Supplementary Note: Sequential Mutations in a Helical Minibinder Against a Gene Transfer Agent Family Protein

The target is a gene transfer agent family protein from Devosiaceae, and the sequence shown may be one domain of it. Gene transfer agents are phage-like particles that carry DNA between bacterial cells.

Target sequence: MANPIKGEVELEAGDQVYTLRLSVNAIVELEDALGIGINQIAGKFSDTANMRLGDWRTMLWAALRDRHPETSMEMAGDVLTEAGVPAVVAALGQAMQLAFPTAKKEPDRPSRARKRAGTG

The site is mostly helical. One stretch runs from Ile38 to Ser46 and a second from Val85 to Gln97, with Trp56 and Met59 between them in sequence; Asp47, Met51, Phe100 and Thr102 lie in loops. Much of this surface is greasy, with polar residues such as Asn39, Thr48 and Gln97 interspersed. The binder is a 63-residue minibinder. Its first helix supplies most of the contacts, and its second helix adds a few around target Asn39, Gly43 and Asp47.

Starting binder sequence: SEKEELEALLEFGRNMHEFATNLLKAQGDDEESEKLMRKYERRYKRMEARILKRLRRLEEAEQ

The two are predicted to dock like this:
Amino acid sequence: MANPIKGEVELEAGDQVYTLRLSVNAIVELEDALGIGINQIAGKFSDTANMRLGDWRTMLWAALRDRHPETSMEMAGDVLTEAGVPAVVAALGQAMQLAFPTAKKEPDRPSRARKRAGTG
Amino acid sequence: SEKEELEALLEFGRNMHEFATNLLKAQGDDEESEKLMRKYERRYKRMEARILKRLRRLEEAEQ
């Protein structure tokens, strides 16, 4: 089960539940995959109309690799298809918020204890 | 639903914009940082306006 203190968010895709986390390592992998630094990523991704499906897939891939290190880009695409774009966008937004809370440059700890409640 | 998707996109964009702004503020108030902030703010505002317009149209259709 995902632990929001660790910055984890669950994503349902078909019968599977994946754990997303945008740790520092995940951000580095995202930078490497996109070929741009985190400052440019943050600015680019704030304009969601400018994002392509490949951008969402790449961000999802990076977030998956923290707890699912075997994830390929193709697998991330499959997860995106199964979960659907709205669910992925919501989960990635939550993962980003947990990793980098909007409150005033807080210390490097997971955001406040917010557990992803299962719907069951 | 389309409403849930648009709300998720708006919240995602807001979080990314705030993060970008905080990163640039940590680098100081030089001209390069302000130029980059204006670029990101323009992109964010366009996204925000587009999503809010679509959300209002969906709400009107519910009436």

Structures and outcomes alike are computed: a model's judgement of the interface, not a laboratory assay, settles each verdict. Each trial is compared with the reference, meaning the best design so far.

Trial 1. If L9Q is introduced, the predicted verdict for binding is impairment, and the starting design remains the reference. Binder Leu9, on the first helix, packs against target Thr48, Trp56 and Val89. With Gln9 the model no longer places the interface with confidence, so there are no new contacts to read. A likely reason is that a polar amide suits this largely hydrophobic pocket poorly.

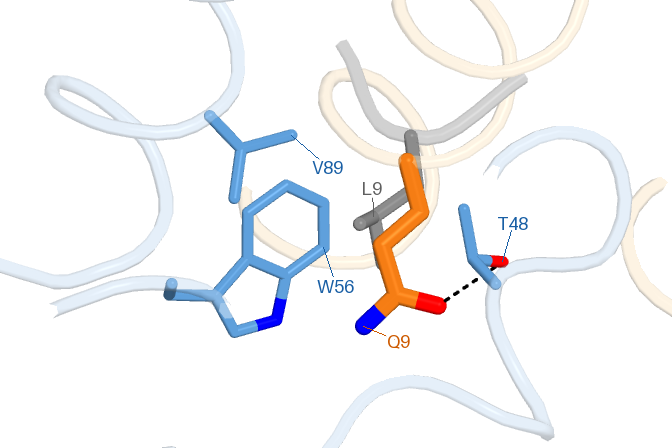
Close-up of L9Q, with the old side chain in gray, the new one in orange and target residues Thr48, Trp56 and Val89 in blue. Only one of the repeated predictions is pictured each time, with dashes for its possible hydrogen bonds; the text follows the consensus of the predictions, so the two can differ.

Trial 2. What is modelled here is Y40N, and it appears to enhance binding to the target; the mutation is carried forward. Binder Tyr40, on the second helix, packs on target Asn39 and Gly43, and its side chain hydrogen-bonds to the backbone of Asn39. Asn40 keeps only a marginal touch on Gly43, while binder Asn15 now packs on target Gln97. Local contacts are mostly lost, so they do not explain the predicted gain.

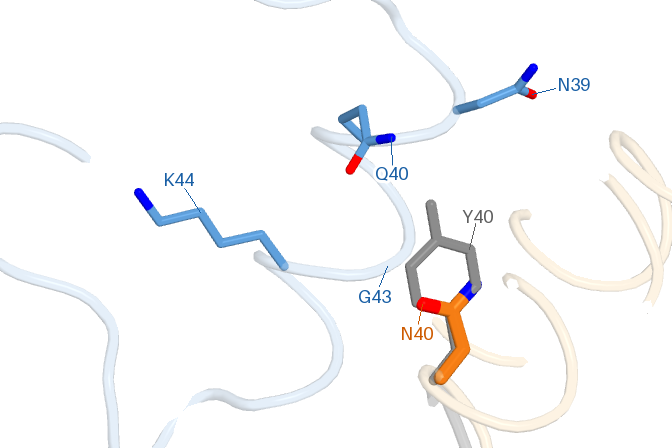
Close-up of Y40N with target residues Asn39, Gln40, Gly43 and Lys44.

Trial 3. The binder bearing M16L and E18L together underperforms the reference by a wide margin in the predictions, and neither mutation is kept. In the reference, binder Met16 sits among target Ala42, Phe45, Ser46 and Met96, whereas Glu18 only grazes Thr102. The double mutant has no reliably placed interface. The contacts therefore offer no explanation, and the loss cannot be assigned to either mutation.

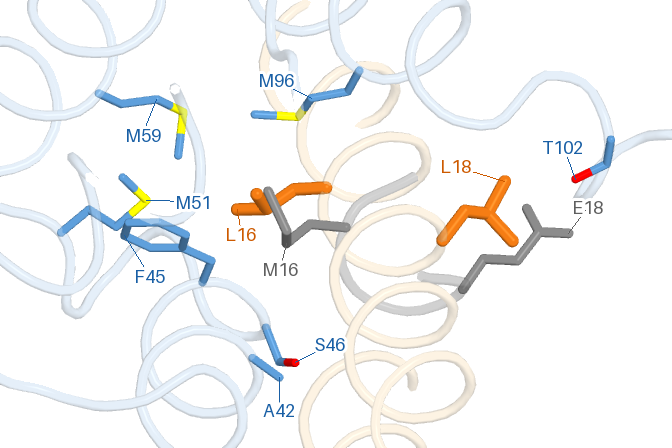
Close-up of M16L and E18L with target residues including Ala42, Phe45, Ser46, Met96 and Thr102.

Trial 4. Computationally, the binder carrying L9Y binds about as well as the reference, which stays unchanged with Leu9. Tyr9 keeps the packing on target Thr48, Trp56 and Val89 and adds Val85; the backbone hydrogen bond from position 9 to Thr48 also persists. Binder Gly13 gains a backbone hydrogen bond to Thr48. The large aromatic ring probably preserves enough nonpolar surface to stand in for leucine.

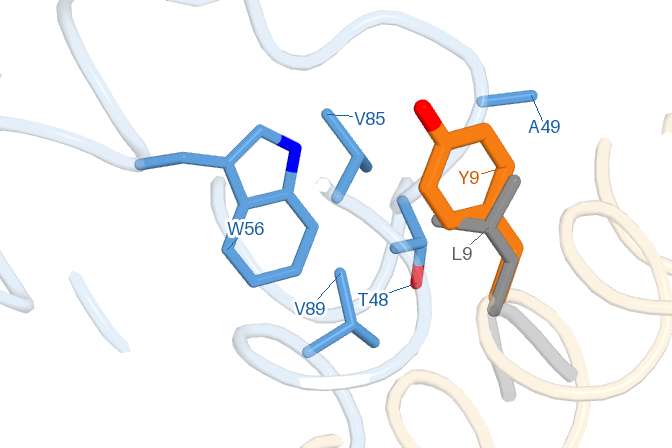
Close-up of L9Y with target residues Thr48, Ala49, Trp56, Val85 and Val89.

Trial 5. Under the E18R variant, interaction with the target is predicted to be essentially unaffected, and Glu18 stays in the reference. Glu18 lies on the first helix near target Thr102 and hardly contacts it. The longer Arg18 packs against Thr102 properly, but binder Leu23 loses its packing on target Asn39. The gain and the loss may roughly offset each other.

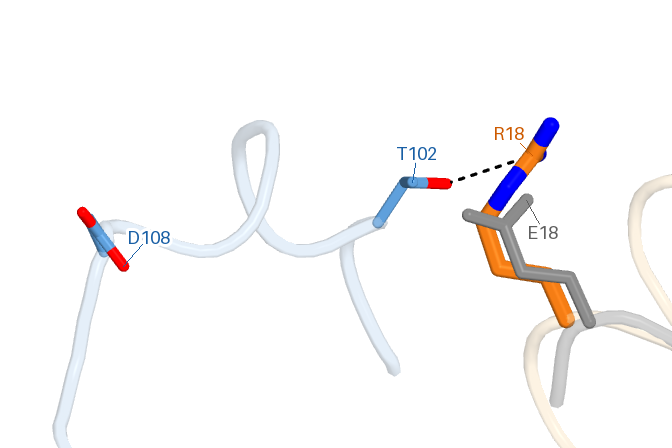
Close-up of E18R with target residues Thr102 and Asp108.

Trial 6. If M47Q is introduced, the predicted verdict for binding is severe impairment, and the mutation is dropped. Binder Met47, on the second helix, packs on target Asp47 and Ala49. Gln47 keeps Asp47 and gains a hydrogen bond to Thr48, but loses Ala49. Elsewhere, binder Arg43 loses Asp47 and the Leu9 backbone loses its hydrogen bond to Thr48, although Asn15 gains one to the backbone of Gly93. The new polar contacts probably do not repay the lost nonpolar packing.

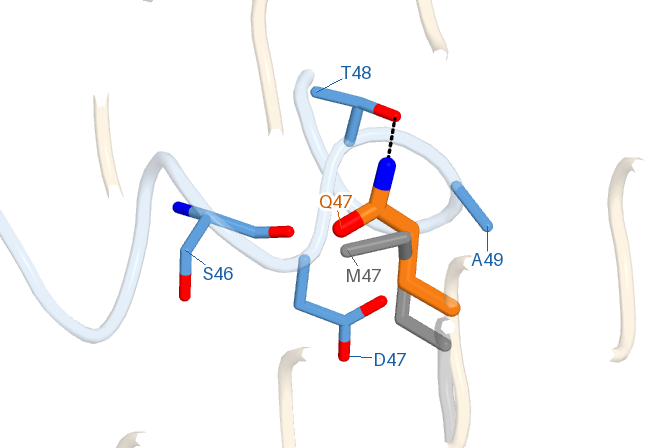
Close-up of M47Q with target residues Ser46, Asp47, Thr48 and Ala49.

Trial 7. What is modelled in this case is F19I with R43N, and the pair appears to enhance binding to the target; both mutations enter the reference. Binder Phe19 packs on target Ile38, Ala42, Met96 and Phe100, and the smaller Ile19 keeps all but Ile38. On the second helix, Arg43 packs on Asp47, which Asn43 scarcely reaches. Binder Glu5 gains Val85 and Leu23 gains Phe100. The predicted benefit belongs to the pair, since neither mutation is tested alone.

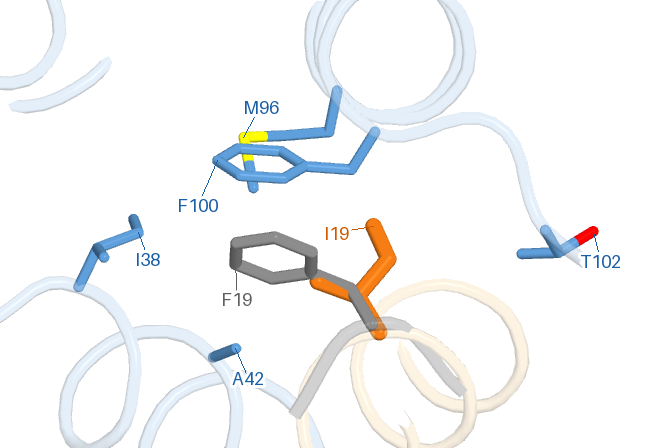
Close-up of F19I, from the F19I and R43N pair, with target residues Ile38, Ala42, Met96, Phe100 and Thr102.

Trial 8. The binder bearing L23I underperforms the reference in the predictions, so Leu23 is retained. Leu23, toward the end of the first helix, packs on target Ile38, Asn39 and Phe100. Ile23 holds on to Asn39 and Phe100 but loses Ile38. The two side chains are equally greasy and similar in size, so the difference probably lies in shape.

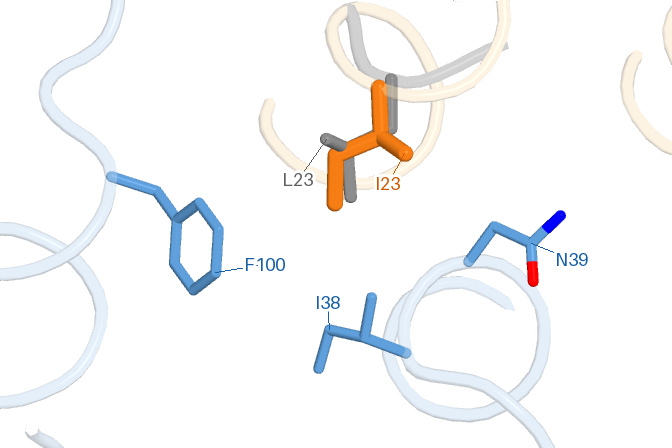
Close-up of L23I with target residues Ile38, Asn39 and Phe100.

Trial 9. Computationally, the binder carrying I19T binds unfavorably compared with the reference, which keeps Ile19. Ile19 packs on target Ala42, Met96 and Phe100; Thr19 loses Met96. Binder Ala8 also loses Pro86, and Asn15 loses its hydrogen bond to Gln97. Threonine is smaller and more polar, which probably costs nonpolar packing here.

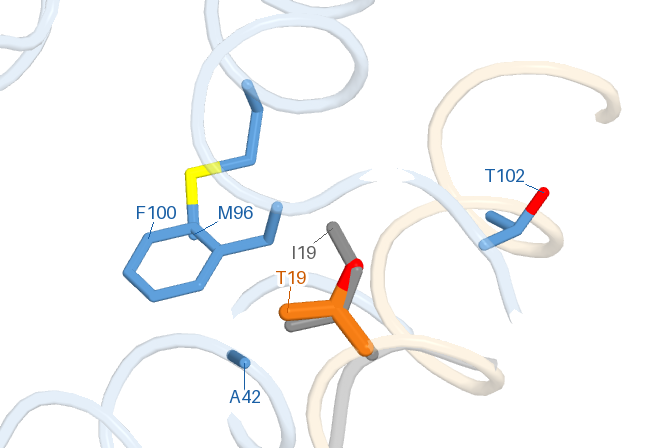
Close-up of I19T with target residues Ala42, Met96, Phe100 and Thr102.

Trial 10. Under the variant combining M16R and M47R, interaction with the target is predicted to be strongly disfavoured, and the reference stands. Met16 packs on target Phe45, Ser46 and Met96, while Met47 packs on Asp47 and Ala49. The double mutant yields no trustworthy placement for either arginine. Putting a charge among the nonpolar neighbours of Met16 may contribute, but the two mutations cannot be separated.

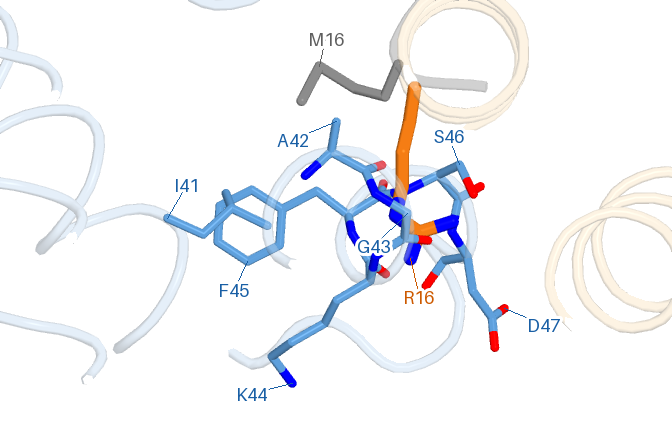
Close-up of M16R, laid onto the earlier design's pose, with target residues including Ala42, Phe45, Ser46 and Asp47.

Trial 11. If N15I is introduced, the predicted verdict for binding is improvement, and the mutation joins the reference. Binder Asn15, on the first helix, both packs on and hydrogen-bonds to target Gln97. Ile15 gives up the hydrogen bond but packs on Gly93 as well as Gln97. Binder Phe12 gains Met51 and Glu18 gains Thr102. Added nonpolar surface is a plausible reason for the predicted gain.

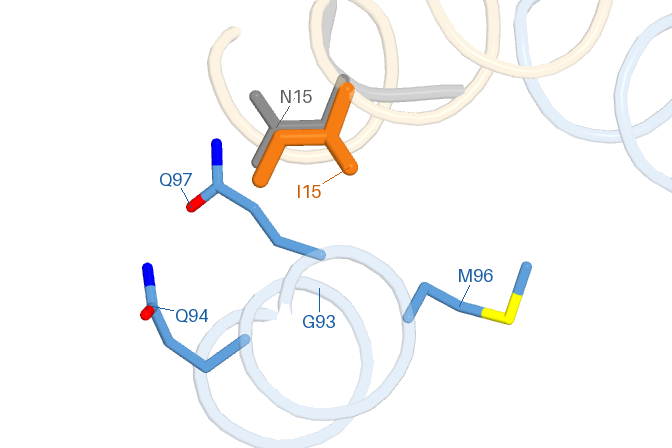
Close-up of N15I with target residues Gly93, Gln94, Met96 and Gln97.

Trial 12. What is modelled here is L9Q with R57E, and the pair appears to impair binding to the target; neither mutation is kept. Gln9 packs on and hydrogen-bonds to target Thr48 but loses Trp56 and Val89. Position 57, on the second helix, has no steady target contact before or after. Binder Ala8 also loses Pro86, and Tyr44 loses Ser46. The lost nonpolar packing at position 9 is the likelier reason, though the pair is not separated here.

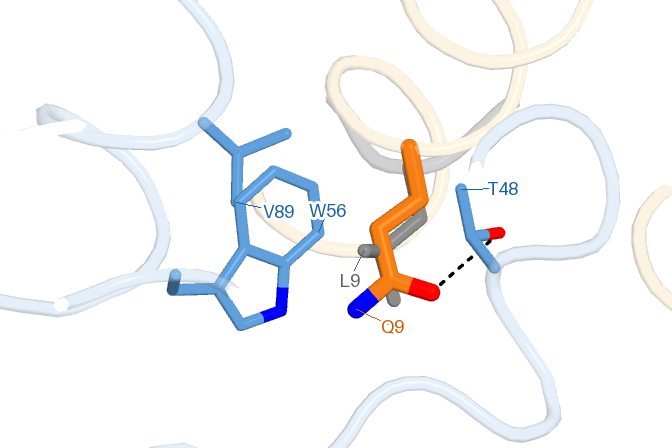
Close-up of L9Q, from the L9Q and R57E pair, with target residues Thr48, Trp56 and Val89.

Trial 13. The binder bearing Y44H underperforms the reference in the predictions, so Tyr44 stays. Tyr44, on the second helix, packs on target Ser46. His44 instead hydrogen-bonds to the backbone of Ser46, and binder Gln27 loses its hydrogen bond to Asn39. The smaller ring may offer less packing surface than tyrosine.

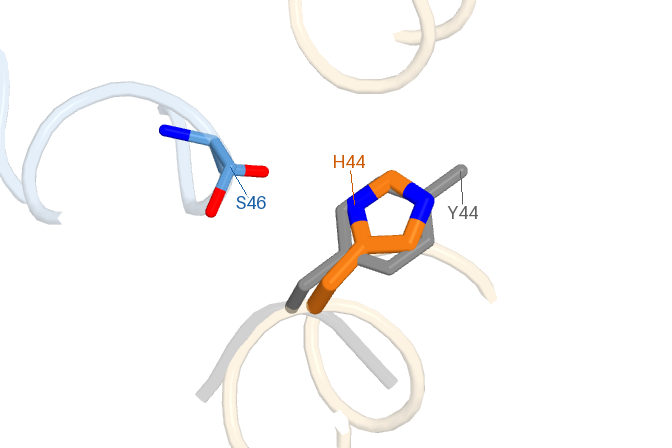
Close-up of Y44H with target residue Ser46.

Trial 14. Computationally, the binder carrying L9S binds unfavorably compared with the reference, and Leu9 is retained. Ser9 still packs on target Thr48 but loses Trp56 and Val89. Binder Phe12 loses Phe45 and Gln27 loses its hydrogen bond to Asn39, while Met16 gains Ile41. Serine is probably too small and too polar to replace leucine's packing.

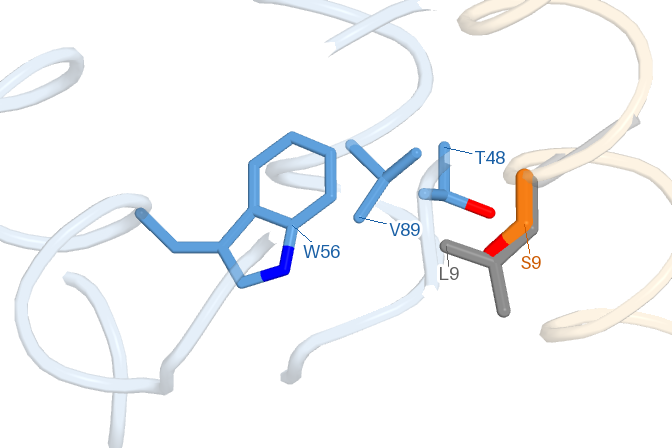
Close-up of L9S with target residues Thr48, Trp56 and Val89.

Trial 15. Under the A20P variant, interaction with the target is predicted to be strongly disfavoured, and Ala20 remains. Both Ala20 and Pro20 pack on target Ala42. Binder Leu23 loses Ile38, while Ile15 gains Met96. These modest shifts do not account for so large a drop; proline's known tendency to disrupt helices is a plausible cause, as position 20 lies within the first helix.

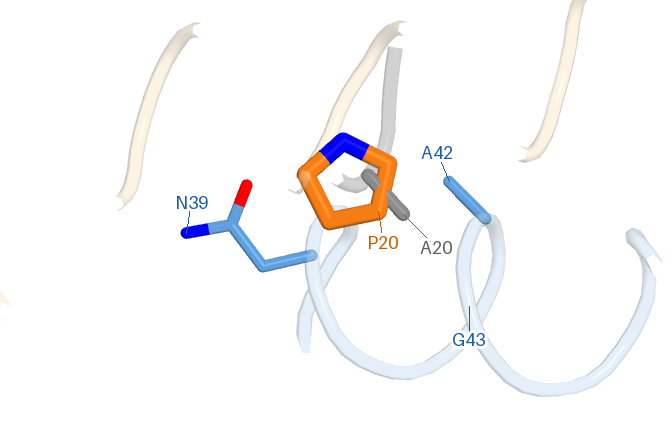
Close-up of A20P with target residues Asn39, Ala42 and Gly43.

Trial 16. If F12M is introduced, the predicted verdict for binding is essentially no change, and the reference keeps Phe12. Phe12 packs on target Phe45, Thr48, Met51, Trp56, Met59, Val89, Leu92 and Gly93. Met12 loses only Phe45 and Met51. Binder Met47 gains Thr48 and Ala49, whereas Tyr44 loses Ser46. Methionine, also large and nonpolar, probably fills much of the same space.

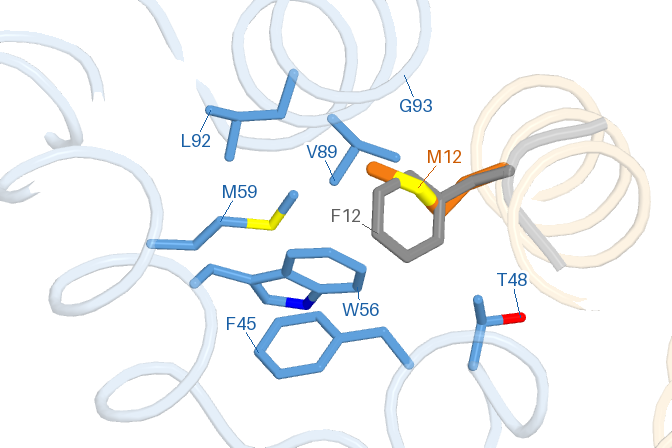
Close-up of F12M with target residues including Phe45, Thr48, Trp56, Met59, Val89 and Leu92.

The best design overall is the reference standing after Trial 16. It carries N15I, F19I, Y40N and R43N, and is predicted to bind far better than the starting binder.

Final binder sequence: SEKEELEALLEFGRIMHEIATNLLKAQGDDEESEKLMRKNERNYKRMEARILKRLRRLEEAEQ

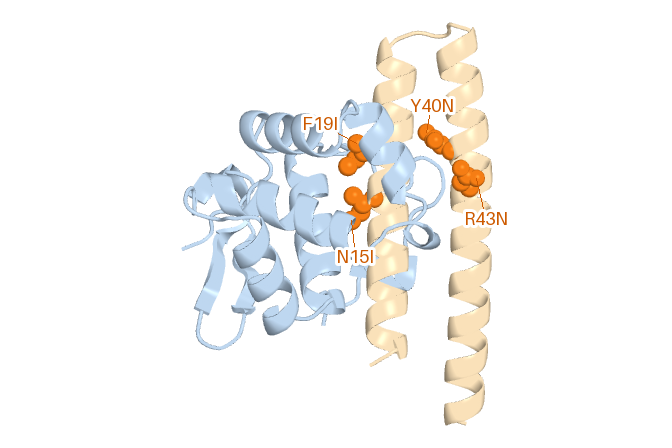
The whole final complex, with the target in pale blue, the binder in pale orange and the side chains that differ from the start as orange spheres.

Taken together, the predictions favor a first helix that presents a nonpolar face to this target. Position 9 needs a sizeable nonpolar or aromatic side chain against Thr48, Trp56 and Val89: leucine and tyrosine serve about equally, while serine and glutamine fare worse. Position 12 accepts phenylalanine or methionine in the pocket around Trp56 and Leu92. Isoleucine is favored over asparagine at position 15 and over threonine at position 19; its advantage over phenylalanine at 19 is unproven, because that change came with R43N. Leucine suits position 23 better than isoleucine, and position 20 should avoid proline. Methionine at 16 looks worth keeping, but both of its replacements were tested alongside other mutations. Position 18, at the edge near Thr102, tolerates either charge.

On the second helix, methionine at 47 is favored over glutamine, and tyrosine at 44 over histidine. Asparagine at 40 is favored over tyrosine despite making fewer contacts, a reminder that contact lists do not explain every prediction. The main thing to avoid is exchanging nonpolar packing for polarity at positions 9, 19 and 47, even where a new hydrogen bond appears.